Student: The target is a putative ATP-dependent zinc protease domain-containing protein from a Candidatus Woesearchaeota archaeon, possibly just one domain.

Target sequence: MEKRAVYKGKSVVGLVEDVTVFGKNKGKKLRARIDTGATKSSIDKDLVKELGIGPVIGKRWVKSAHGTTLRPVVKIKIKLSKRKMNYKFTIADRKHMRYKILIGQNILQKHFLIDPSK

Starting nanobody: QVKLEESGGGSVQAGGSLRLSCAASGHTIRNYVMGWFRQVPGKEREGVARILIQLGITWYADSVRDRFTISQDNAKNTVYLQMNSLKLEDTAIYYCTLEDLPDEDFSSSRAVWGQGTQVTVSS

Predicted structure:
């Protein structure tokens, strides 16, 4: 079992990590993509429905490989590397994506350092 | 200017069903939320059901969960509230609302409210 590391008060994460996502009635443990190239985090719309996540608190234009889209924003409690905190996520259609949750810079810059060798 | 046309209210015996409709006109295509609030005289308005139009994600008050279903007809810019297994405590004025979501950096968003539709449930 690989040791989890802390460096200067920040949690060290790899390119894929287990995350627990807490909704209204239940939590769910999933694999999340850690993506330093993404400025904003995103979550699949079907997962939002499944977990009863909401309310939507705003909207944001997001530029992606498919162009620029207007996405709703939710605040979600997640646990990532023993840190359990609320973060903002954009809602996207990730039905055909390998990972239903993408953790971007808005989360990574606060409490995390990335070690691609993990 | 966004306008809302409500319909479908009325009186029904407990255990019965009603369907409310709310048609929106005069708005541009953006992310927005439609739904219903209700108000019993002497009490504050409470949210009943809401739907995020673009994505079809719904939210319900705990008191109506599994009894009420909100749905949309995007071709007609209309939402419906199917109200089943009605109880005496569901008696209220039901207001359709439409709310454009604020940008993340701005806090202000104003809901457009319908005139309200009386729903009365009797035993």
């Amino acid at each position: 079992m690989e040791k989890r590391a802390v460096y200067k008060g920040k949690s060290v994460v790899g390119l894929v990590e287990d995350v627990t996502v807490f909704g209204k009635n239940k939590g769910k443990k999933l694999r999340a993509r850690i993506d330093t190239g993404a400025t904003k985090s995103s979550i699949d719309k079907d997962l939002v429905k499944e977990l009863g996540i909401g309310p939507v608190i705003g909207k944001r234009w997001v530029k992606s490989a498919h162009g620029t889209t207007l996405r709703p924003v939710v605040k979600i409690k997640i646990k990532l590397s023993k840190r359990k905190m609320n973060y903002k996520f954009t809602i996207a259609d990730r039905k055909h994506m390998r990972y239903k949750i993408l953790i971007g810079q808005n989360i990574l810059q606060k409490h995390f350092l990335i070690d691609p060798s993990k | 200017q966004v306008k809302l046309e409500e319909s479908g209210g009325g009186s029904v015996q407990a255990g019965g069903s009603l369907r409310l409709s709310c048609a929106a006109s005069g708005h541009t295509i953006r992310n927005y939320v439609m739904g219903w609030f209700r108000q019993v005289p002497g009490k504050e308005r409470e949210g009943v059901a809401r739907i995020l139009i673009q994505l079809g994600i719904t939210w319900y008050a705990d008191s109506v969960r599994d009894r009420f279903t909100i749905s949309q007809d995007n071709a007609k810019n209309t939402v419906y509230l199917q109200m089943n297994s009605l109880k005496l405590e569901d008696t209220a004025i039901y207001y359709c609302t439409l709310e454009d979501l604020p940008d993340e950096d701005f806090s202000s968003s104003r809901a457009v409210w319908g005139q309200g539709t009386q729903v009365t449930v009797s035993s």

How does this binder sit, numbering each chain sequentially?

Tutor: Every structure and outcome here is computed, not measured. In the binder's CDR2, Leu52, Leu55, Ile57 and Trp59 cover a largely hydrophobic patch that includes target Val48, Pro55, Val56, Pro72 and Ile91. CDR3 hydrogen-bonds with the backbone of target Lys59, while its Asp100 and Glu104 pair with basic side chains.

Student: The first design is Gln54→Ile/Leu55→Phe/Gly56→Asp. Binder Gln54 has no stable contact, Leu55 rests on target Pro72 and Ile91, and binder Gly56 grazes target Lys49. What happens?

Tutor: It scores above the start and becomes the parent for further changes. Ile54 reaches target Leu70. Phe55 keeps leucine's partners, adds target Lys45 and Ala92, and hydrogen-bonds through its backbone to Lys49, which binder Asp56 only brushes. Fuller hydrophobic coverage probably helps, though this design cannot apportion the credit.

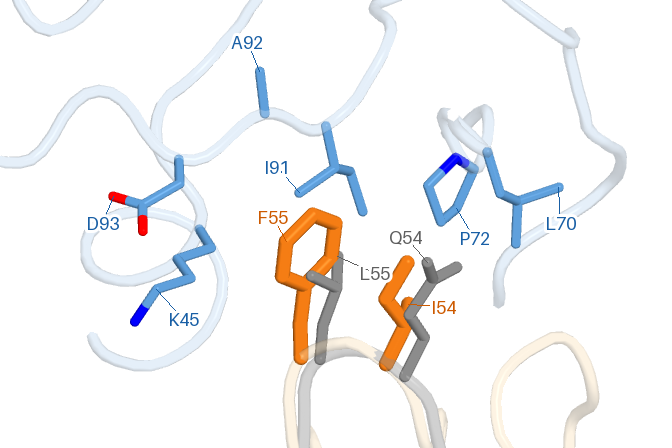
Leu55→Phe and Gln54→Ile, old side chains gray and new ones orange, with target Lys45, Leu70, Pro72 and Ile91 in blue. In every panel, a dashed line is a polar contact in that particular model; the text follows the consensus of the predictions, so the two can differ.

Student: What about Asn31→Tyr/Asp100→Glu/Glu104→Arg? Asn31 touches target Trp61 and Leu70. Asp100 pairs with target Lys59, and Glu104 with target Lys40, Arg60 and the Lys59 backbone.

Tutor: This comes out behind in the prediction. Tyr31 contacts target Leu70 and Glu100 keeps its salt bridge, but Arg104 loses both bridges and the backbone bond. A positive charge facing a basic surface is a plausible culprit.

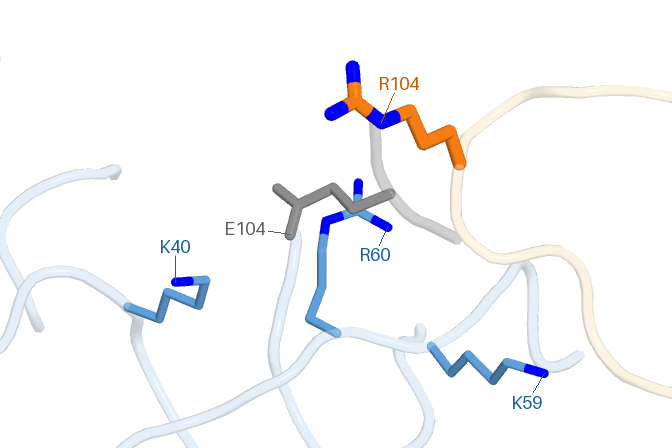
Glu104→Arg beside target Lys40, Lys59 and Arg60.

Student: And Asn31→Asp/Phe106→Glu? Asn31 lies against target Trp61 and Leu70, while binder Phe106 has no lasting partner.

Tutor: The predicted effect is positive, and both changes carry forward. Asp31 retains only target Trp61, and Glu106 makes no stable contact. The contacts don't explain the gain, although extra negative charge may suit this lysine-rich target.

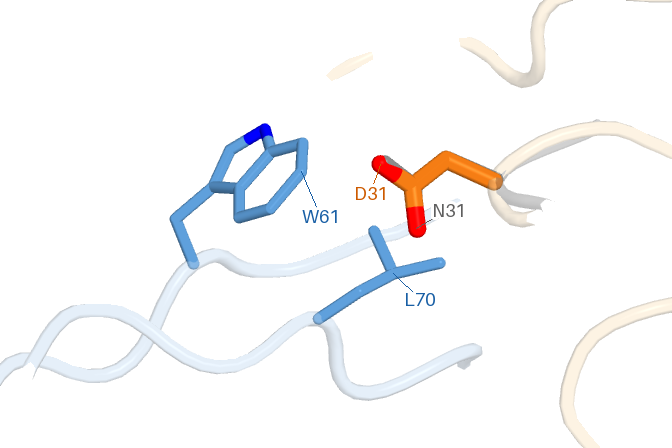
Asn31→Asp near target Trp61 and Leu70.

Student: Binder Leu101 lies across target Val56, Gly58 and Lys59, with a backbone hydrogen bond to Lys59. How does Leu101→Phe fare?

Tutor: It scores below the parent. Phe101 touches target Val56, Ile57 and Gly58 but leaves Lys59, and binder Pro102 loses target Gly58. The larger ring may push the loop out of alignment with the strand.

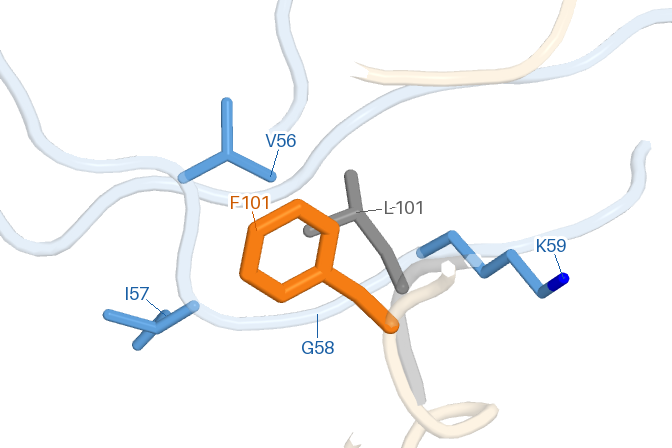
Leu101→Phe along target Val56 through Lys59.

Student: What does Phe55→Leu do? The ring touches target Lys45, Pro72, Ile91 and Ala92.

Tutor: The reversal is predicted to be strongly deleterious, and the binder can no longer be placed reliably. This isolates Phe55 as important in this parent, probably because leucine fills too little of the patch.

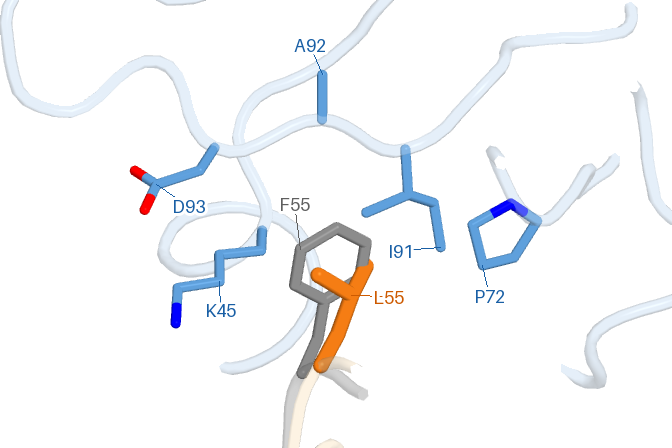
Phe55→Leu among target Lys45, Pro72, Ile91 and Ala92.

Student: And Ala111→Tyr, at a CDR3 position with no consistent target contact?

Tutor: It comes out ahead in the prediction and becomes the parent. Tyr111 has no consistent contact either, while binder Leu101 loses its hydrogen bond and Asp103 its salt bridge to target Lys59. These contacts don't account for the gain; an effect on loop shape is one guess.

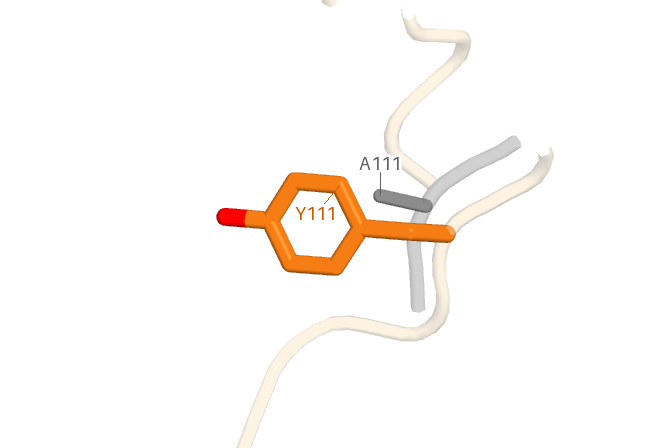
Ala111→Tyr, with no target residue close enough to draw.

Student: Binder Asp103 now only skims target Lys59, Arg60 and Trp61. What follows from Asp103→Glu?

Tutor: It is predicted to be neutral, so the parent stays. The longer side chain rests against target Lys59, apparently adding little.

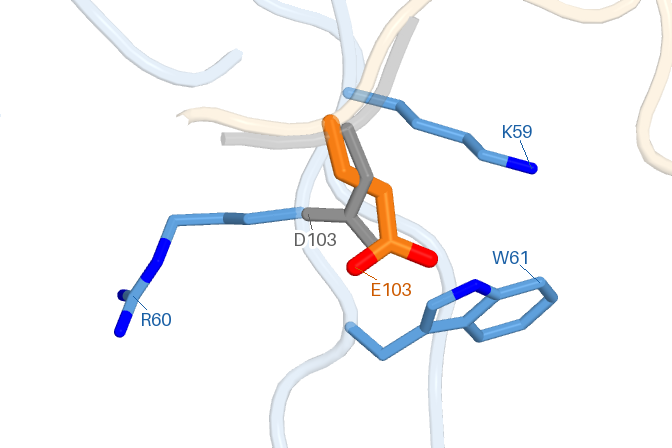
Asp103→Glu near target Lys59, Arg60 and Trp61.

Student: Consider Arg50→Leu/Leu101→Val/Asp103→Ser. Arg50 hydrogen-bonds to the backbone of target Val56, Leu101 covers target Val56, Gly58 and Lys59, and binder Asp103 makes only glancing contact.

Tutor: That design scores far below the parent, with no dependable binding arrangement. Leucine cannot supply arginine's side-chain hydrogen bond, and valine has less reach than leucine. Either could matter, but the three changes aren't separated.

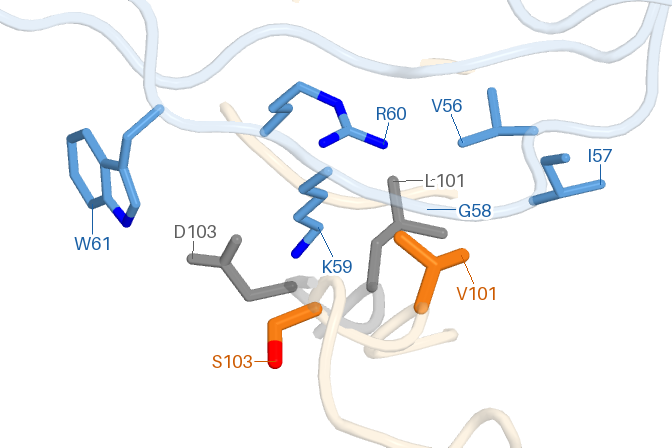
Leu101→Val and Asp103→Ser along target Val56 through Trp61.

Student: What about Trp59→Leu? The tryptophan lies over target Gly54, Pro55 and Val56 and hydrogen-bonds to the backbone of target Ile53.

Tutor: The predicted effect is negative. Leu59 keeps only target Pro55. This stretch seems to suit the indole, which offers both a broad face and a hydrogen-bond donor.

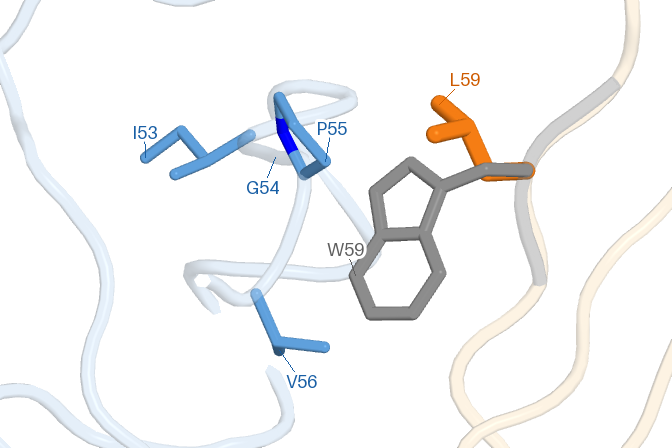
Trp59→Leu beside target Ile53 through Val56.

Student: Binder Ile57 sits against target Val48, Lys49 and Ile91. How does Ile57→Pro do?

Tutor: It falls behind the parent in the prediction. Pro57 loses target Ile91, and binder Phe55 loses its backbone bond to target Lys49, although binder Asp56 gains a salt bridge there. Proline's short reach and constrained backbone may fit poorly.

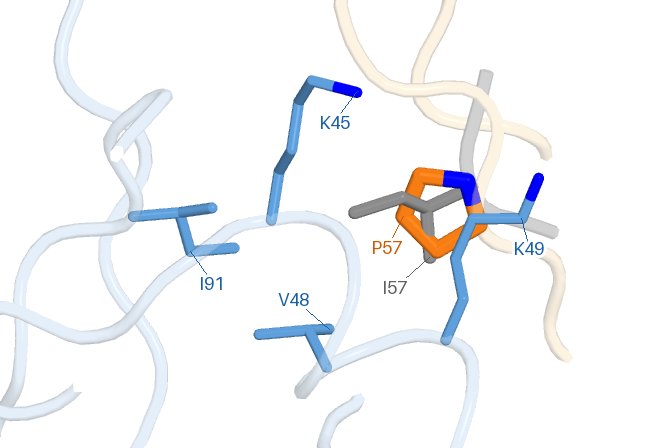
Ile57→Pro near target Val48, Lys49 and Ile91.

Student: And Ile57→Gln/Trp59→Ile, changing both the isoleucine on target Val48 and Ile91 and the tryptophan over target Gly54 through Val56?

Tutor: The predicted effect is strongly negative, leaving no trustworthy placement to inspect. A polar group on the hydrophobic patch, together with loss of the indole, probably undermines two neighboring anchors.

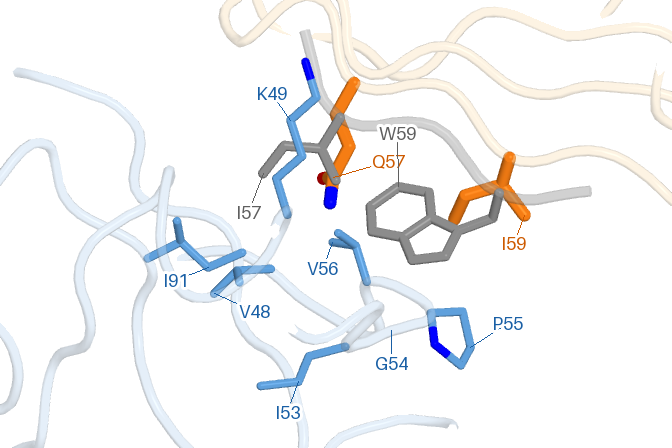
Ile57→Gln/Trp59→Ile with target Val48, Pro55, Val56 and Ile91.

Student: What does Asp103→Tyr do, given aspartate's faint contact with target Lys59, Arg60 and Trp61?

Tutor: It scores about level with the parent and isn't kept. Tyr103 leans on target Lys59 and hydrogen-bonds to Trp61. However, binder Asp31 trades target Trp61 for Leu70, which binder Ile54 loses, so gains and losses may cancel.

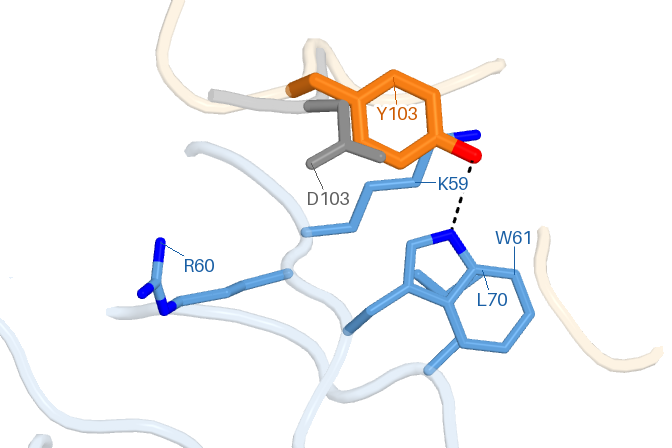
Asp103→Tyr with target Lys59, Trp61 and Leu70.

Student: How about Asp31→Asn/Ile57→Leu? Asp31 touches target Trp61, and binder Ile57 touches target Val48, Lys49 and Ile91.

Tutor: Together they are predicted to be neutral, and the parent stands. Both new side chains keep those partners, suggesting that similar shapes are tolerated. Binder Phe55 loses its backbone bond here too, so that loss alone probably doesn't explain the proline result.

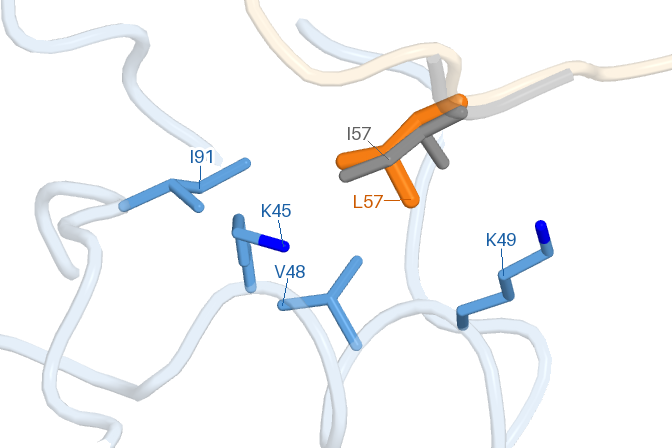
Ile57→Leu against target Val48, Lys49 and Ile91.

Student: Next is Pro102→Asn/Asp103→Ala. Pro102 rests on target Ile57 and Gly58 and bonds backbone to backbone with Lys59; binder Asp103 just brushes that strand.

Tutor: This comes out far behind in the prediction. Asn102 hardly reaches target Lys59, Ala103 has no stable partner, and binder Asp100 loses its salt bridge. Since position 103 tolerates other changes, I suspect proline holds the loop against the strand, though alanine could contribute to the loss.

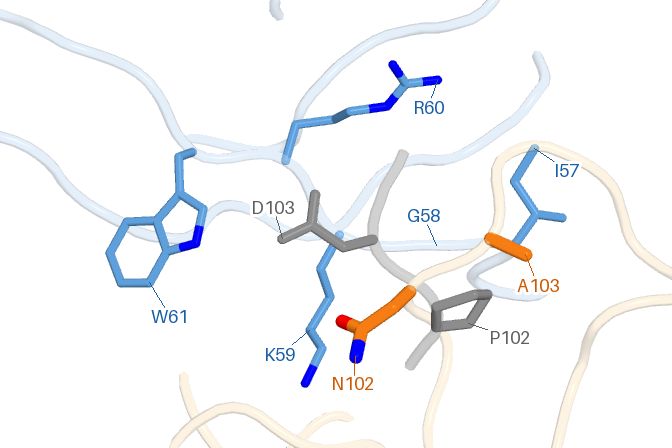
Pro102→Asn/Asp103→Ala along target Ile57 through Trp61.

Student: And Asp31→Phe/Arg50→Asp/Ile54→Leu? The old residues contact target Trp61, the Val56 backbone and Leu70, respectively.

Tutor: The combination is predicted to be strongly deleterious. Phe31 lies on target Leu70, Arg71 and Pro72, Leu54 shifts to target Pro72, and Asp50 has no lasting contact. Both designs replacing Arg50 fare very poorly, hinting that its hydrogen bond matters, but neither isolates it.

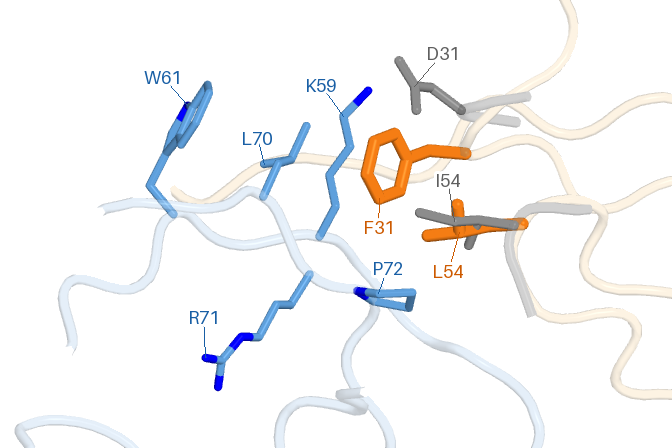
Asp31→Phe and Ile54→Leu near target Trp61, Leu70, Arg71 and Pro72.

Student: What happens with Trp59→Gly, at the position spanning target Ile53 through Val56?

Tutor: It scores below the parent. Gly59 has no steady hold on the target. As with leucine, the likely cost is the indole's packing and hydrogen bond.

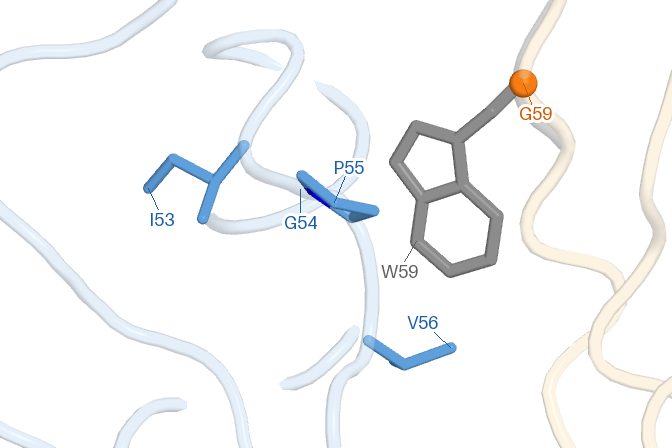
Trp59→Gly beside target Ile53 through Val56.

Student: And Ile57→Thr/Trp59→Leu? The parent's residues cover target Val48, Lys49, Ile91 and that same loop.

Tutor: The prediction puts it far behind, without a reliable docked position. It does worse than Trp59→Leu alone, suggesting that the smaller, polar threonine adds its own cost on the hydrophobic patch.

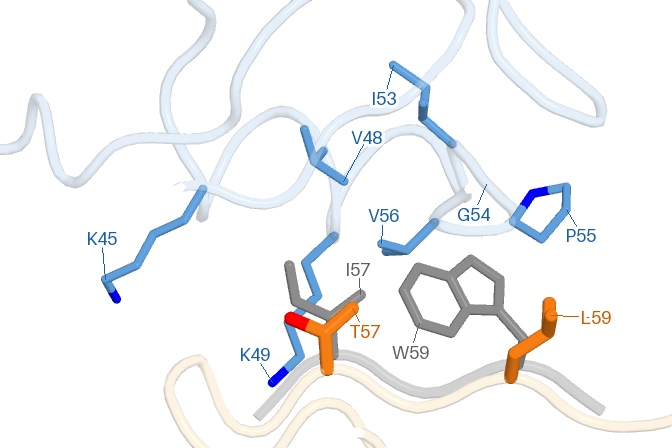
Ile57→Thr/Trp59→Leu with target Val48, Lys49, Pro55 and Val56.

Student: Which design is best overall?

Tutor: The one carrying Asn31→Asp/Gln54→Ile/Leu55→Phe/Gly56→Asp/Phe106→Glu/Ala111→Tyr. It scores far above the start, and its interface is confidently predicted.

Final sequence: QVKLEESGGGSVQAGGSLRLSCAASGHTIRDYVMGWFRQVPGKEREGVARILIIFDITWYADSVRDRFTISQDNAKNTVYLQMNSLKLEDTAIYYCTLEDLPDEDESSSRYVWGQGTQVTVSS

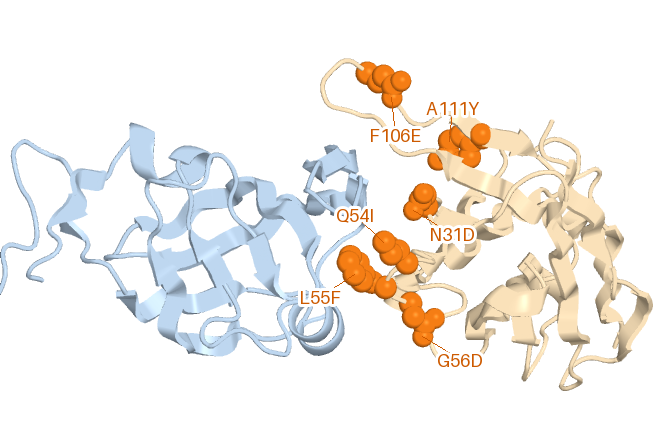
The final complex, target pale blue and binder pale orange, with side chains that differ from the start as orange spheres.

Student: So what does this target want from a binder?

Tutor: The predictions favor a hydrophobic CDR2: Phe55 over target Pro72 and Ile91, isoleucine or perhaps leucine at binder position 57, and Trp59 along target Ile53 through Val56. Binder Arg50 looks worth keeping for its bond to the target backbone, though that evidence comes from combined changes.

In CDR3, they favor Leu101 and probably Pro102 against the target strand, with acidic Asp100 and Glu104 facing target Lys59, Lys40 and Arg60. Binder position 103 accepts glutamate or tyrosine without gain. Tyr111 and the Asp31/Glu106 pair help for reasons the contacts leave open.

They disfavor shrinking the binder's aromatics at 55 and 59, proline or polar residues at 57, phenylalanine at 101, and probably a positive charge at 104.